Designing a minibinder against a Uma2 family endonuclease

The target is a Uma2 family endonuclease from Thermoflexibacteraceae, a protein with the restriction endonuclease fold. The sequence used may be just one domain of it.

Target sequence: MKTLTHISIDDYLLQESQAEYKSEYHAGEIVAMAGAREPHNAIVSNLIILLGQCLWKGKCRVYPSDLLISLPECEKFVYADVSIVCEKVALGEQRYGIDVLLNPTVVIEVLSESTELYDRVEKFACYKTLKSMQQYVLVDSRKVLIETFTRTAENDWLLKSISDKGKKVKIGECEILVEDIYHHVVFEKEENISQK

Starting binder, 77 residues: RVRVRSLNPDVEVTLRRVREVPLPDGRVFYLLDLRARFPDGAPTRFSVFVYRDEGARRRRQVVRFQDGRRISILIVE

The predicted pose of the binder on its target:
Amino acid sequence: MKTLTHISIDDYLLQESQAEYKSEYHAGEIVAMAGAREPHNAIVSNLIILLGQCLWKGKCRVYPSDLLISLPECEKFVYADVSIVCEKVALGEQRYGIDVLLNPTVVIEVLSESTELYDRVEKFACYKTLKSMQQYVLVDSRKVLIETFTRTAENDWLLKSISDKGKKVKIGECEILVEDIYHHVVFEKEENISQK
Amino acid sequence: RVRVRSLNPDVEVTLRRVREVPLPDGRVFYLLDLRARFPDGAPTRFSVFVYRDEGARRRRQVVRFQDGRRISILIVE
């Protein structure tokens, strides 16, 4: 019986170009995406509308969750829920018809119970290695909570937490009412899966 | 004809589609589109590539999910 123990980046990109379902690449390993619930999808939709409108006439571009991002210092290729690029878009060498983004300015991840630890810790640590990254944003899909980590002039990361729907959060150069990010979002009670 | 089953007793795996993907260097992958049902009932869809290997008709593959779950599947040609 044979097992795949290490997959090359080229083989991953070929597989990703042909596969029906998205997967990430983590240092030789293919990692299947977790399914997204309706509240997660609603928040992503709201973010695209709000950020798209705010940034329409400026230099920044907003991308939905189908644009693969390279994290070379972690040897990873990942998908963000929303990404913003404020410099000239830099793409890696195109292989098999897949574009790979190199220079996100802002990355936004919408948290679920099952993916929170990964997004909060490991994924953020990898995004920090990109010189282009200025802000990482976590939007909770289970309750009203938004956390922003903004790169400072001293190259540290400033955390701000906002849970009041009446307040605004700054994402990139956009001041967005928290209530609008959660527009038409109905939270569901989830079973406890924190031990995974 | 490729068949797949779960080696995890509480996880059901269904093979939805198999495609053969020829590579320029002469290798062939099987691209398997699968669905896993975990004990909580929520289905998870995923894809697996495995080399076609005429000398190994049975292959075990570990599938890791973004949420930390793992399953083992047996692929039988």
């Amino acid at each position: 019986m044979k097992t795949l123990t290490h997959i090359s980046i080229d083989d991953y990109l070929l597989q990703e170009s042909q596969a029906e379902y998205k997967s990430e690449y983590h240092a030789g390993e293919i990692v299947a995406m977790a399914g997204a619930r309706e509240p997660h999808n609603a928040i992503v939709s709201n973010l695209i509308i709000l950020l798209g409108q705010c940034l329409w006439k400026g230099k920044c571009r907003v991308y939905p969750s189908d644009l693969l991002i390279s994290l070379p210092e972690c040897e990873k290729f990942v998908y963000a829920d929303v990404s913003i690029v404020c410099e000239k878009v830099a793409l890696g060498e195109q292989r098999y018809g897949i574009d790979v983004l190199l220079n996100p300015t802002v990355v936004i991840e919408v948290l679920s119970e099952s993916t929170e630890l990964y997004d909060r810790v490991e994924k953020f640590a990898c995004y920090k290695t990109l010189k282009s990254m200025q802000q990482y944003v976590l939007v909770d899909s289970r309750k009203v909570l938004i956390e922003t980590f903004t790169r400072t002039a001293e190259n540290d990361w400033l955390l701000k937490s906002i849970s009041d729907k009446g307040k605004k959060v700054k994402i990139g150069e956009c001041e967005i009412l928290v209530e609008d990010i959660y527009h038409h979002v109905v939270f569901e009670k989830e079973e406890n899966i924190s031990q995974k | 004809r490729v068949r797949v089953r779960s080696l995890n007793p509480d996880v059901e795996v269904t093979l939805r589609r198999v495609r053969e993907v020829p590579l320029p260097d002469g290798r062939v992958f099987y691209l398997l589109d699968l669905r896993a049902r975990f004990p909580d009932g929520a289905p998870t869809r995923f894809s697996v590539f495995v080399y076609r290997d005429e000398g190994a008709r049975r292959r075990r593959q570990v599938v890791r999910f973004q949420d930390g779950r793992r399953i083992s599947i047996l692929i039988v040609e």

All structures and binding effects described here are computed predictions, not measurements.

The starting binder meets the target mainly through its β-strands. Binder Val21, Leu23, Phe29, Leu31 and Phe49 cover a target helix bearing Leu14, Gln15 and Gln18, while binder Arg27 and Tyr51 make polar contacts with Asp11 of that helix. Binder Asp33, Arg45 and Ser47 face the target loop that follows, Ala19 to Tyr21. Farther along the binder, Arg64 and Gln66 form backbone hydrogen bonds with Ala32 in a target strand. Each step mutates the current lead, meaning the best binder so far, and is compared with it.

Step 1. Asp33Asn, Phe38Trp and Ser47Asn together are predicted to be beneficial, and the variant becomes the current lead. On the binder's third strand, Asp33 holds a negative charge near target Glu20; the uncharged Asn hydrogen-bonds to that glutamate and also touches target Tyr21. On the fourth strand, Ser47 merely rests against target Ala19, whereas Asn adds contact with Tyr21 and hydrogen bonds to the backbone of Glu20 and Tyr21. Position 38 has no lasting target contact as Phe or Trp. Better polar pairing with the target loop is a plausible explanation, but no one mutation can be credited.

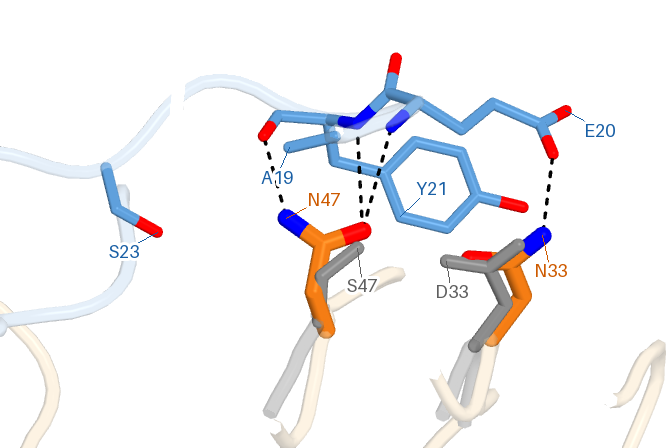
Ser47Asn and Asp33Asn beside target Ala19, Glu20 and Tyr21, with old side chains in gray, new ones in orange and target residues in blue. In every panel, a dashed line is a polar contact in that particular model; the discussion ignores those that don't recur across predictions.

Step 2. With Arg45Tyr, Arg60Val and Gln66Thr, computed binding is about unchanged, so the lead stays. Position 45, on the fourth strand, lies against target Tyr21 as either residue. Position 60, on the fifth, makes no stable contact in the lead or the variant. In the loop beyond, Thr66 keeps the glutamine's hydrogen bonds to the backbone of target Ala32 and Ala34, and trades packing against Ala34 and Thr115 for Glu24. Meanwhile, binder Asn33 and Asn47 stop packing against target Tyr21. A neutral total may hide opposing effects.

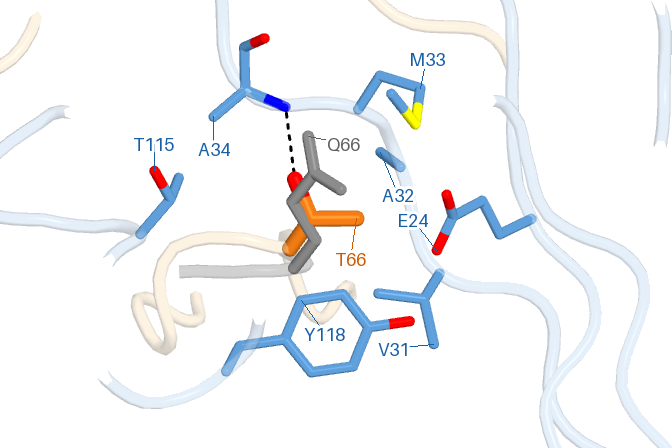
Gln66Thr among target Glu24, Ala32, Met33, Ala34 and Thr115.

Step 3. Gln66Thr alone is predicted to bind more tightly and is carried forward. Thr again sits against target Glu24 and Met33 and preserves the hydrogen bonds to Ala32 and Ala34. A short, β-branched side chain has less freedom to lose on binding than glutamine, which may explain the gain, and its hydroxyl suits exposed backbone. The comparison also suggests that the other two mutations of step 2, taken together, cancel this benefit.

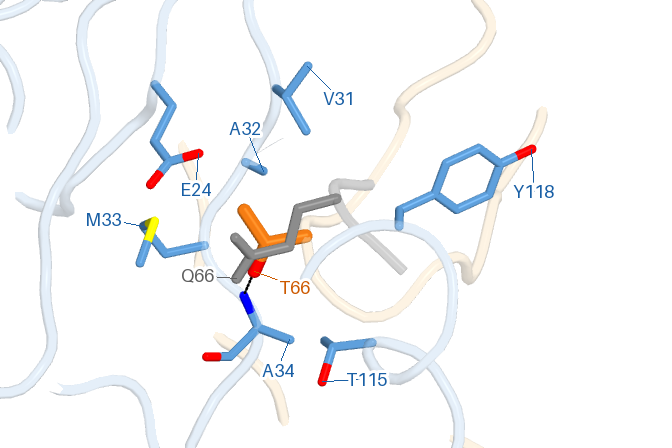
Gln66Thr with target Glu24, Ala32, Met33 and Ala34.

Step 4. Asn47Leu is predicted to be strongly deleterious. Leu is close to Asn in size and still touches target Ala19 and Tyr21, but it cannot hydrogen-bond to the backbone of Glu20 and Tyr21. Binder Phe49 also shifts from target Ala19 toward Ile30. Because this is a single mutation, it is good evidence that the loop needs a polar partner here and that hydrophobic contact is no substitute.

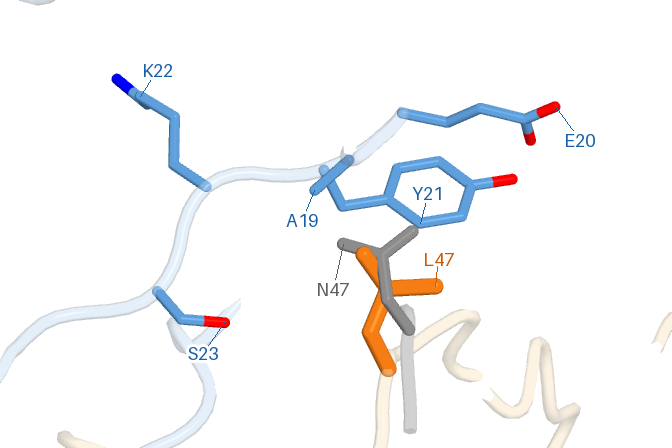
Asn47Leu next to target Ala19, Glu20 and Tyr21.

Step 5. Combining Arg19Ala, Phe65Leu and Thr66Ile sends computed binding sharply down. The variant cannot be placed reliably on the target, so only the old contacts can guide us. Arg19, on the binder's second strand, hydrogen-bonds to the side chain and backbone of target Gln18, which Ala cannot do. Leu65 shrinks the side chain covering target Ala32, and Ile66 keeps threonine's branching but lacks its hydroxyl. Any of these could contribute.

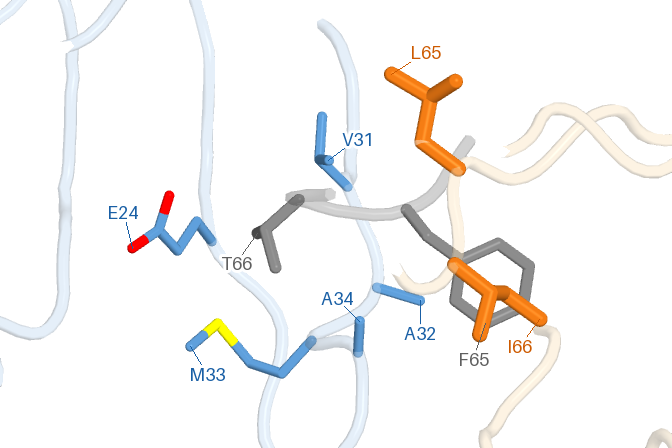
Thr66Ile and Phe65Leu, laid onto the earlier design's pose, near target Glu24, Ala32, Met33 and Ala34.

Step 6. The variant with Arg45Tyr, Phe49Leu and Arg60Val ranks far lower. In the lead, Phe49 on the fourth strand spans target Gln15 and Ala19, where the helix meets the loop. Leu keeps Gln15 but exchanges Ala19 for Ile30; the binder shifts, and its Leu23 leaves target Leu14. Tyr45 still meets target Tyr21, and Val60 only grazes the target's N-terminus. Those two mutations do much less harm in step 2, so the loss of the flat aromatic ring is the leading suspect.

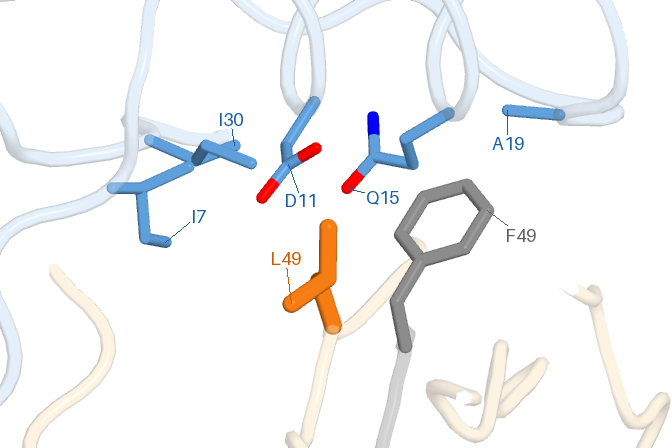
Phe49Leu with target Gln15, Ala19 and Ile30.

Step 7. Val21Ile, Phe49Leu and Arg60Val are predicted to bind much more weakly. No dependable bound arrangement emerges. Ile adds bulk on the second strand, where Val21 meets target Gln18, and Leu49 again removes the ring from target Gln15 and Ala19. The repeat adds to the suspicion about position 49, although Val21Ile cannot be judged separately.

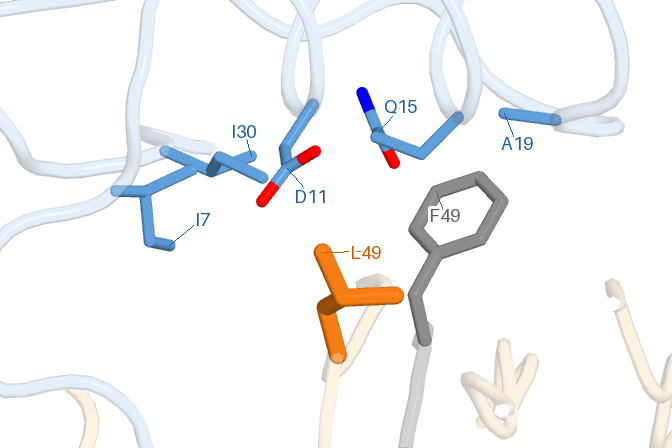
Phe49Leu near target Asp11, Gln15 and Ala19.

Step 8. Leu23Val, Arg59Tyr and Arg60Val are predicted to be neutral and are not kept. The smaller Val23 still reaches target Leu14. On the fifth strand, where neither arginine has a persistent contact, Tyr59 brushes target Met1 and Lys2, while Val60 touches Met1 and makes a backbone hydrogen bond to Thr3. Chain ends are often mobile, which may be why these contacts bring no net gain. Arg60Val is evidently tolerable here, making it a less likely cause of the losses in steps 6 and 7.

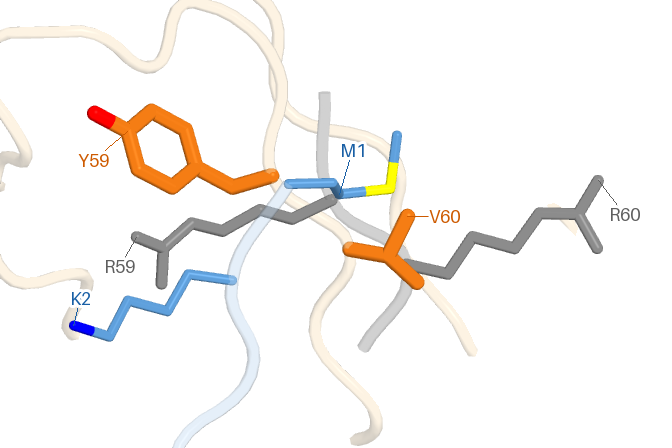
Arg60Val and Arg59Tyr beside target Met1 and Lys2.

Step 9. Ala42Pro ranks about level with the lead, which stays. Ala42, on the fourth strand, has no regular partner on the target, while Pro reaches target Arg37. Elsewhere, binder Arg64 gains contact with target Val31, and binder Asn47 stops packing against Tyr21. An added contact at the rim need not improve a design.

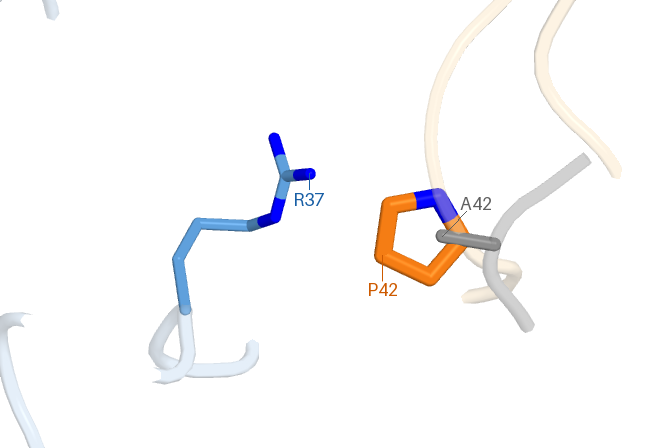
Ala42Pro next to target Arg37.

Step 10. Computed binding goes down with Asn47Thr, Phe65Leu and Thr66Arg. Thr47 keeps a hydrogen bond to the backbone of target Tyr21 but loses the one to Glu20. Leu65 still covers target Ala32. Arg66 forms a salt bridge with target Glu24 and bonds to the backbone of Tyr79, yet it gives up the bond to Ala34 and brings its positive charge close to Lys123. The new polar contacts apparently do not repay the losses, though the blame cannot be divided among the mutations.

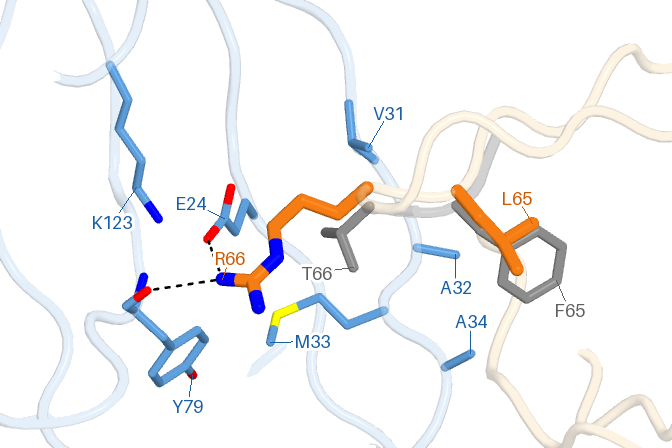
Thr66Arg and Phe65Leu with target Glu24, Ala32, Ala34, Tyr79 and Lys123.

Step 11. Asn33Phe, Asp40Glu and Phe49Lys are predicted to be highly deleterious. Phe33 lies against target Glu20 and Tyr21 but cannot make asparagine's hydrogen bond to Glu20. Lys49 retains target Gln15 and loses Ala19, putting a flexible, charged chain in place of the ring. Position 40, in a binder loop, stays clear of the target. The changes at 33 and 49 are therefore the likelier causes.

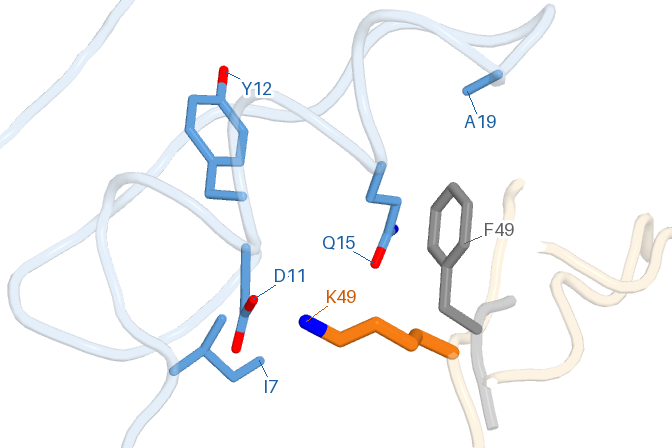
Phe49Lys near target Asp11, Gln15 and Ala19.

Step 12. Asn33Lys, Phe49Ser and Asp67His together rank far below the lead. The bound position is too uncertain for new contacts to be read. Lys33 could in principle pair with target Glu20, but Ser49 is too small to replace the ring over target Gln15 and Ala19, and His67 alters a loop residue that rests against target Ala34. The result fits the pattern at position 49 and says little about the other two.

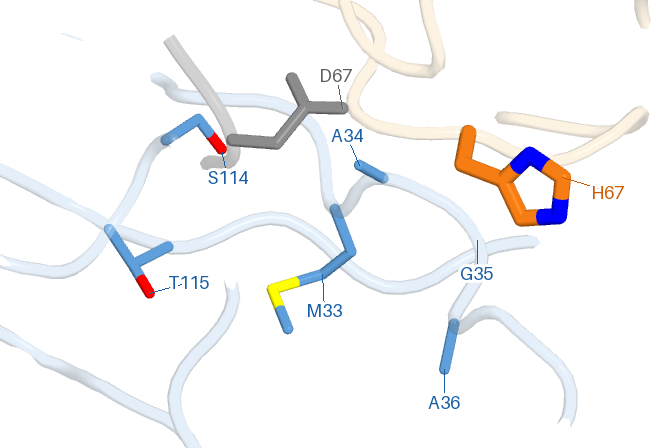
Asp67His, laid onto the earlier design's pose, near target Met33, Ala34 and Gly35.

Step 13. With Thr44Met, Phe49Leu and Tyr51Asn, all on the fourth strand, the binder is predicted to bind far more weakly. Met44 settles against target Ala34, where Thr only skims nearby Met33 and Gly35. Leu49 again loses target Ala19. The short Asn51 loses tyrosine's hydrogen bonds to target Asp11 and Gln15, and the salt bridge from binder Arg27 to Asp11 disappears too. The hold on the helix seems to loosen in several places at once.

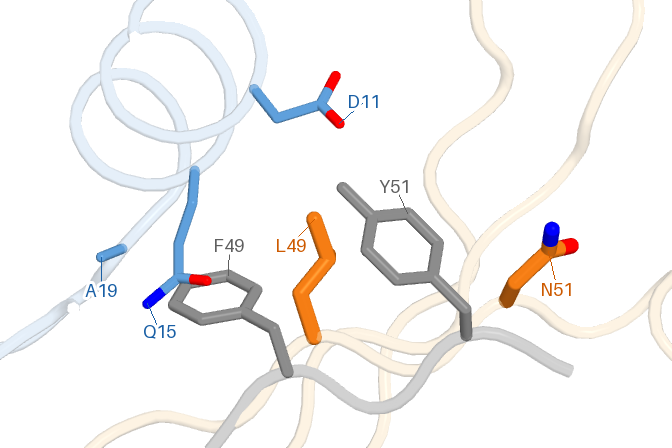
Phe49Leu and Tyr51Asn facing target Asp11, Gln15 and Ala19.

Step 14. Ala56Val leaves computed binding essentially where it is, and is not adopted. This binder loop position has no sustained target contact before or after, so a somewhat larger hydrophobic side chain probably has nothing to gain.

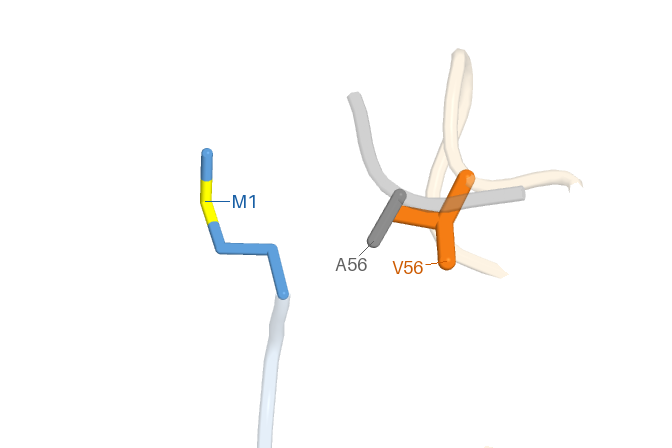
Ala56Val with target Met1.

Step 15. For Leu31Phe, Asn33Arg and Thr66Ile, computed binding falls steeply. No trustworthy complex is obtained. Phe31 on the third strand may crowd target Gln18, which Leu touches, and Arg33 is much longer than the Asn that bonds to target Glu20. Ile66 again lacks a hydroxyl to offer the backbone of target Ala34. It shares this outcome with step 5, but is accompanied by other mutations both times.

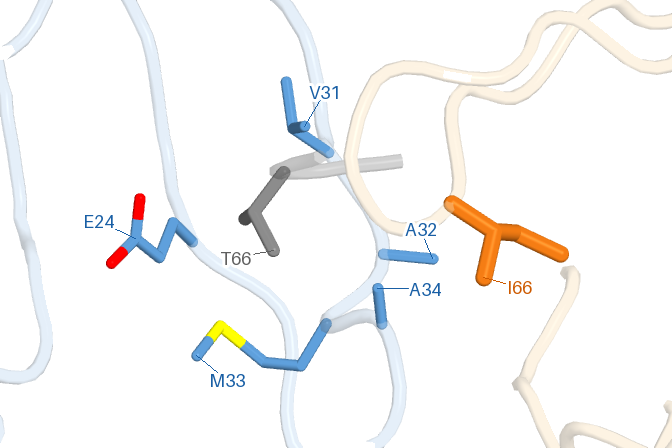
Thr66Ile, laid onto the earlier design's pose, among target Glu24, Ala32, Met33 and Ala34.

Step 16. Leu23Met, Asn33Asp and Tyr51Pro are predicted to be neutral, leaving the lead in place. Met23 maintains contact with target Leu14. Asp33 restores the like charge near target Glu20 but hydrogen-bonds to Tyr21, which may compensate. Pro51 loses the bonds to target Asp11 and Gln15, and the contacts do not explain why this is tolerated. The result cautions against crediting step 1 to charge relief alone, or blaming step 13 on the loss of Tyr51.

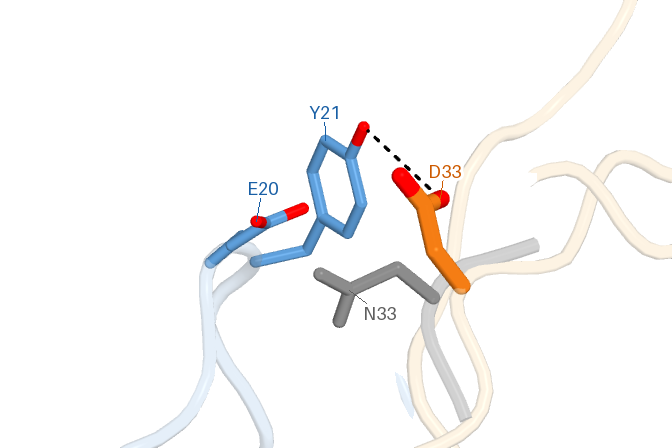
Asn33Asp beside target Glu20 and Tyr21.

The best design overall is the lead from step 3, carrying Asp33Asn, Phe38Trp, Ser47Asn and Gln66Thr. It ranks far above the start, and its interface is predicted with confidence.

Final sequence: RVRVRSLNPDVEVTLRRVREVPLPDGRVFYLLNLRARWPDGAPTRFNVFVYRDEGARRRRQVVRFTDGRRISILIVE

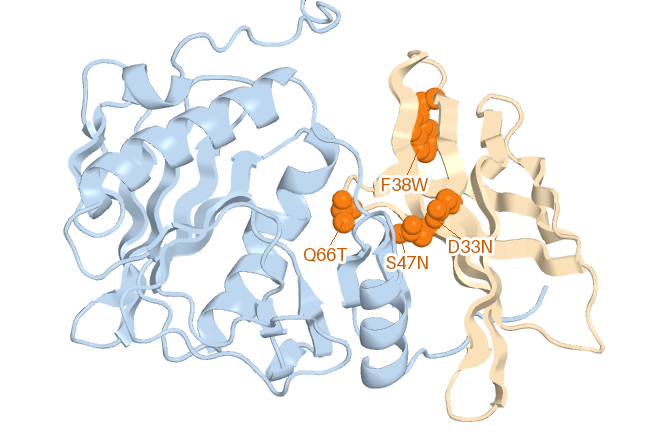
The whole final complex, with the target in pale blue, the binder in pale orange and the side chains that differ from the start as orange spheres.

For this target, the predictions favor a binder that covers the helix while pairing with exposed backbone beyond it. The clearest preferences are Asn at binder position 47, bonding to the backbone of target Glu20 and Tyr21, and a compact, polar Thr at 66, beside target Glu24 and Ala32 to Ala34. They also favor aromatic Phe at 49 over target Gln15 and Ala19: every variant replacing it ranks far lower, though none changes it alone. Position 33 accepts the small polar Asn or Asp, while Phe, Lys and Arg appear only in combinations that rank far lower.

Binder Arg19, Val21 and Leu31 around target Gln18, and Phe65 over target Ala32, are prudent to keep, although their separate contributions are untested. Position 23 appears to accept several hydrophobic side chains against target Leu14, Tyr51 seems replaceable in at least one setting, and the changes tried at 42, 56, 59 and 60 bring no evident gain. The predictions argue most directly against a nonpolar Leu at 47 and, less directly, against removing the ring at 49 or placing Ile or Arg at 66.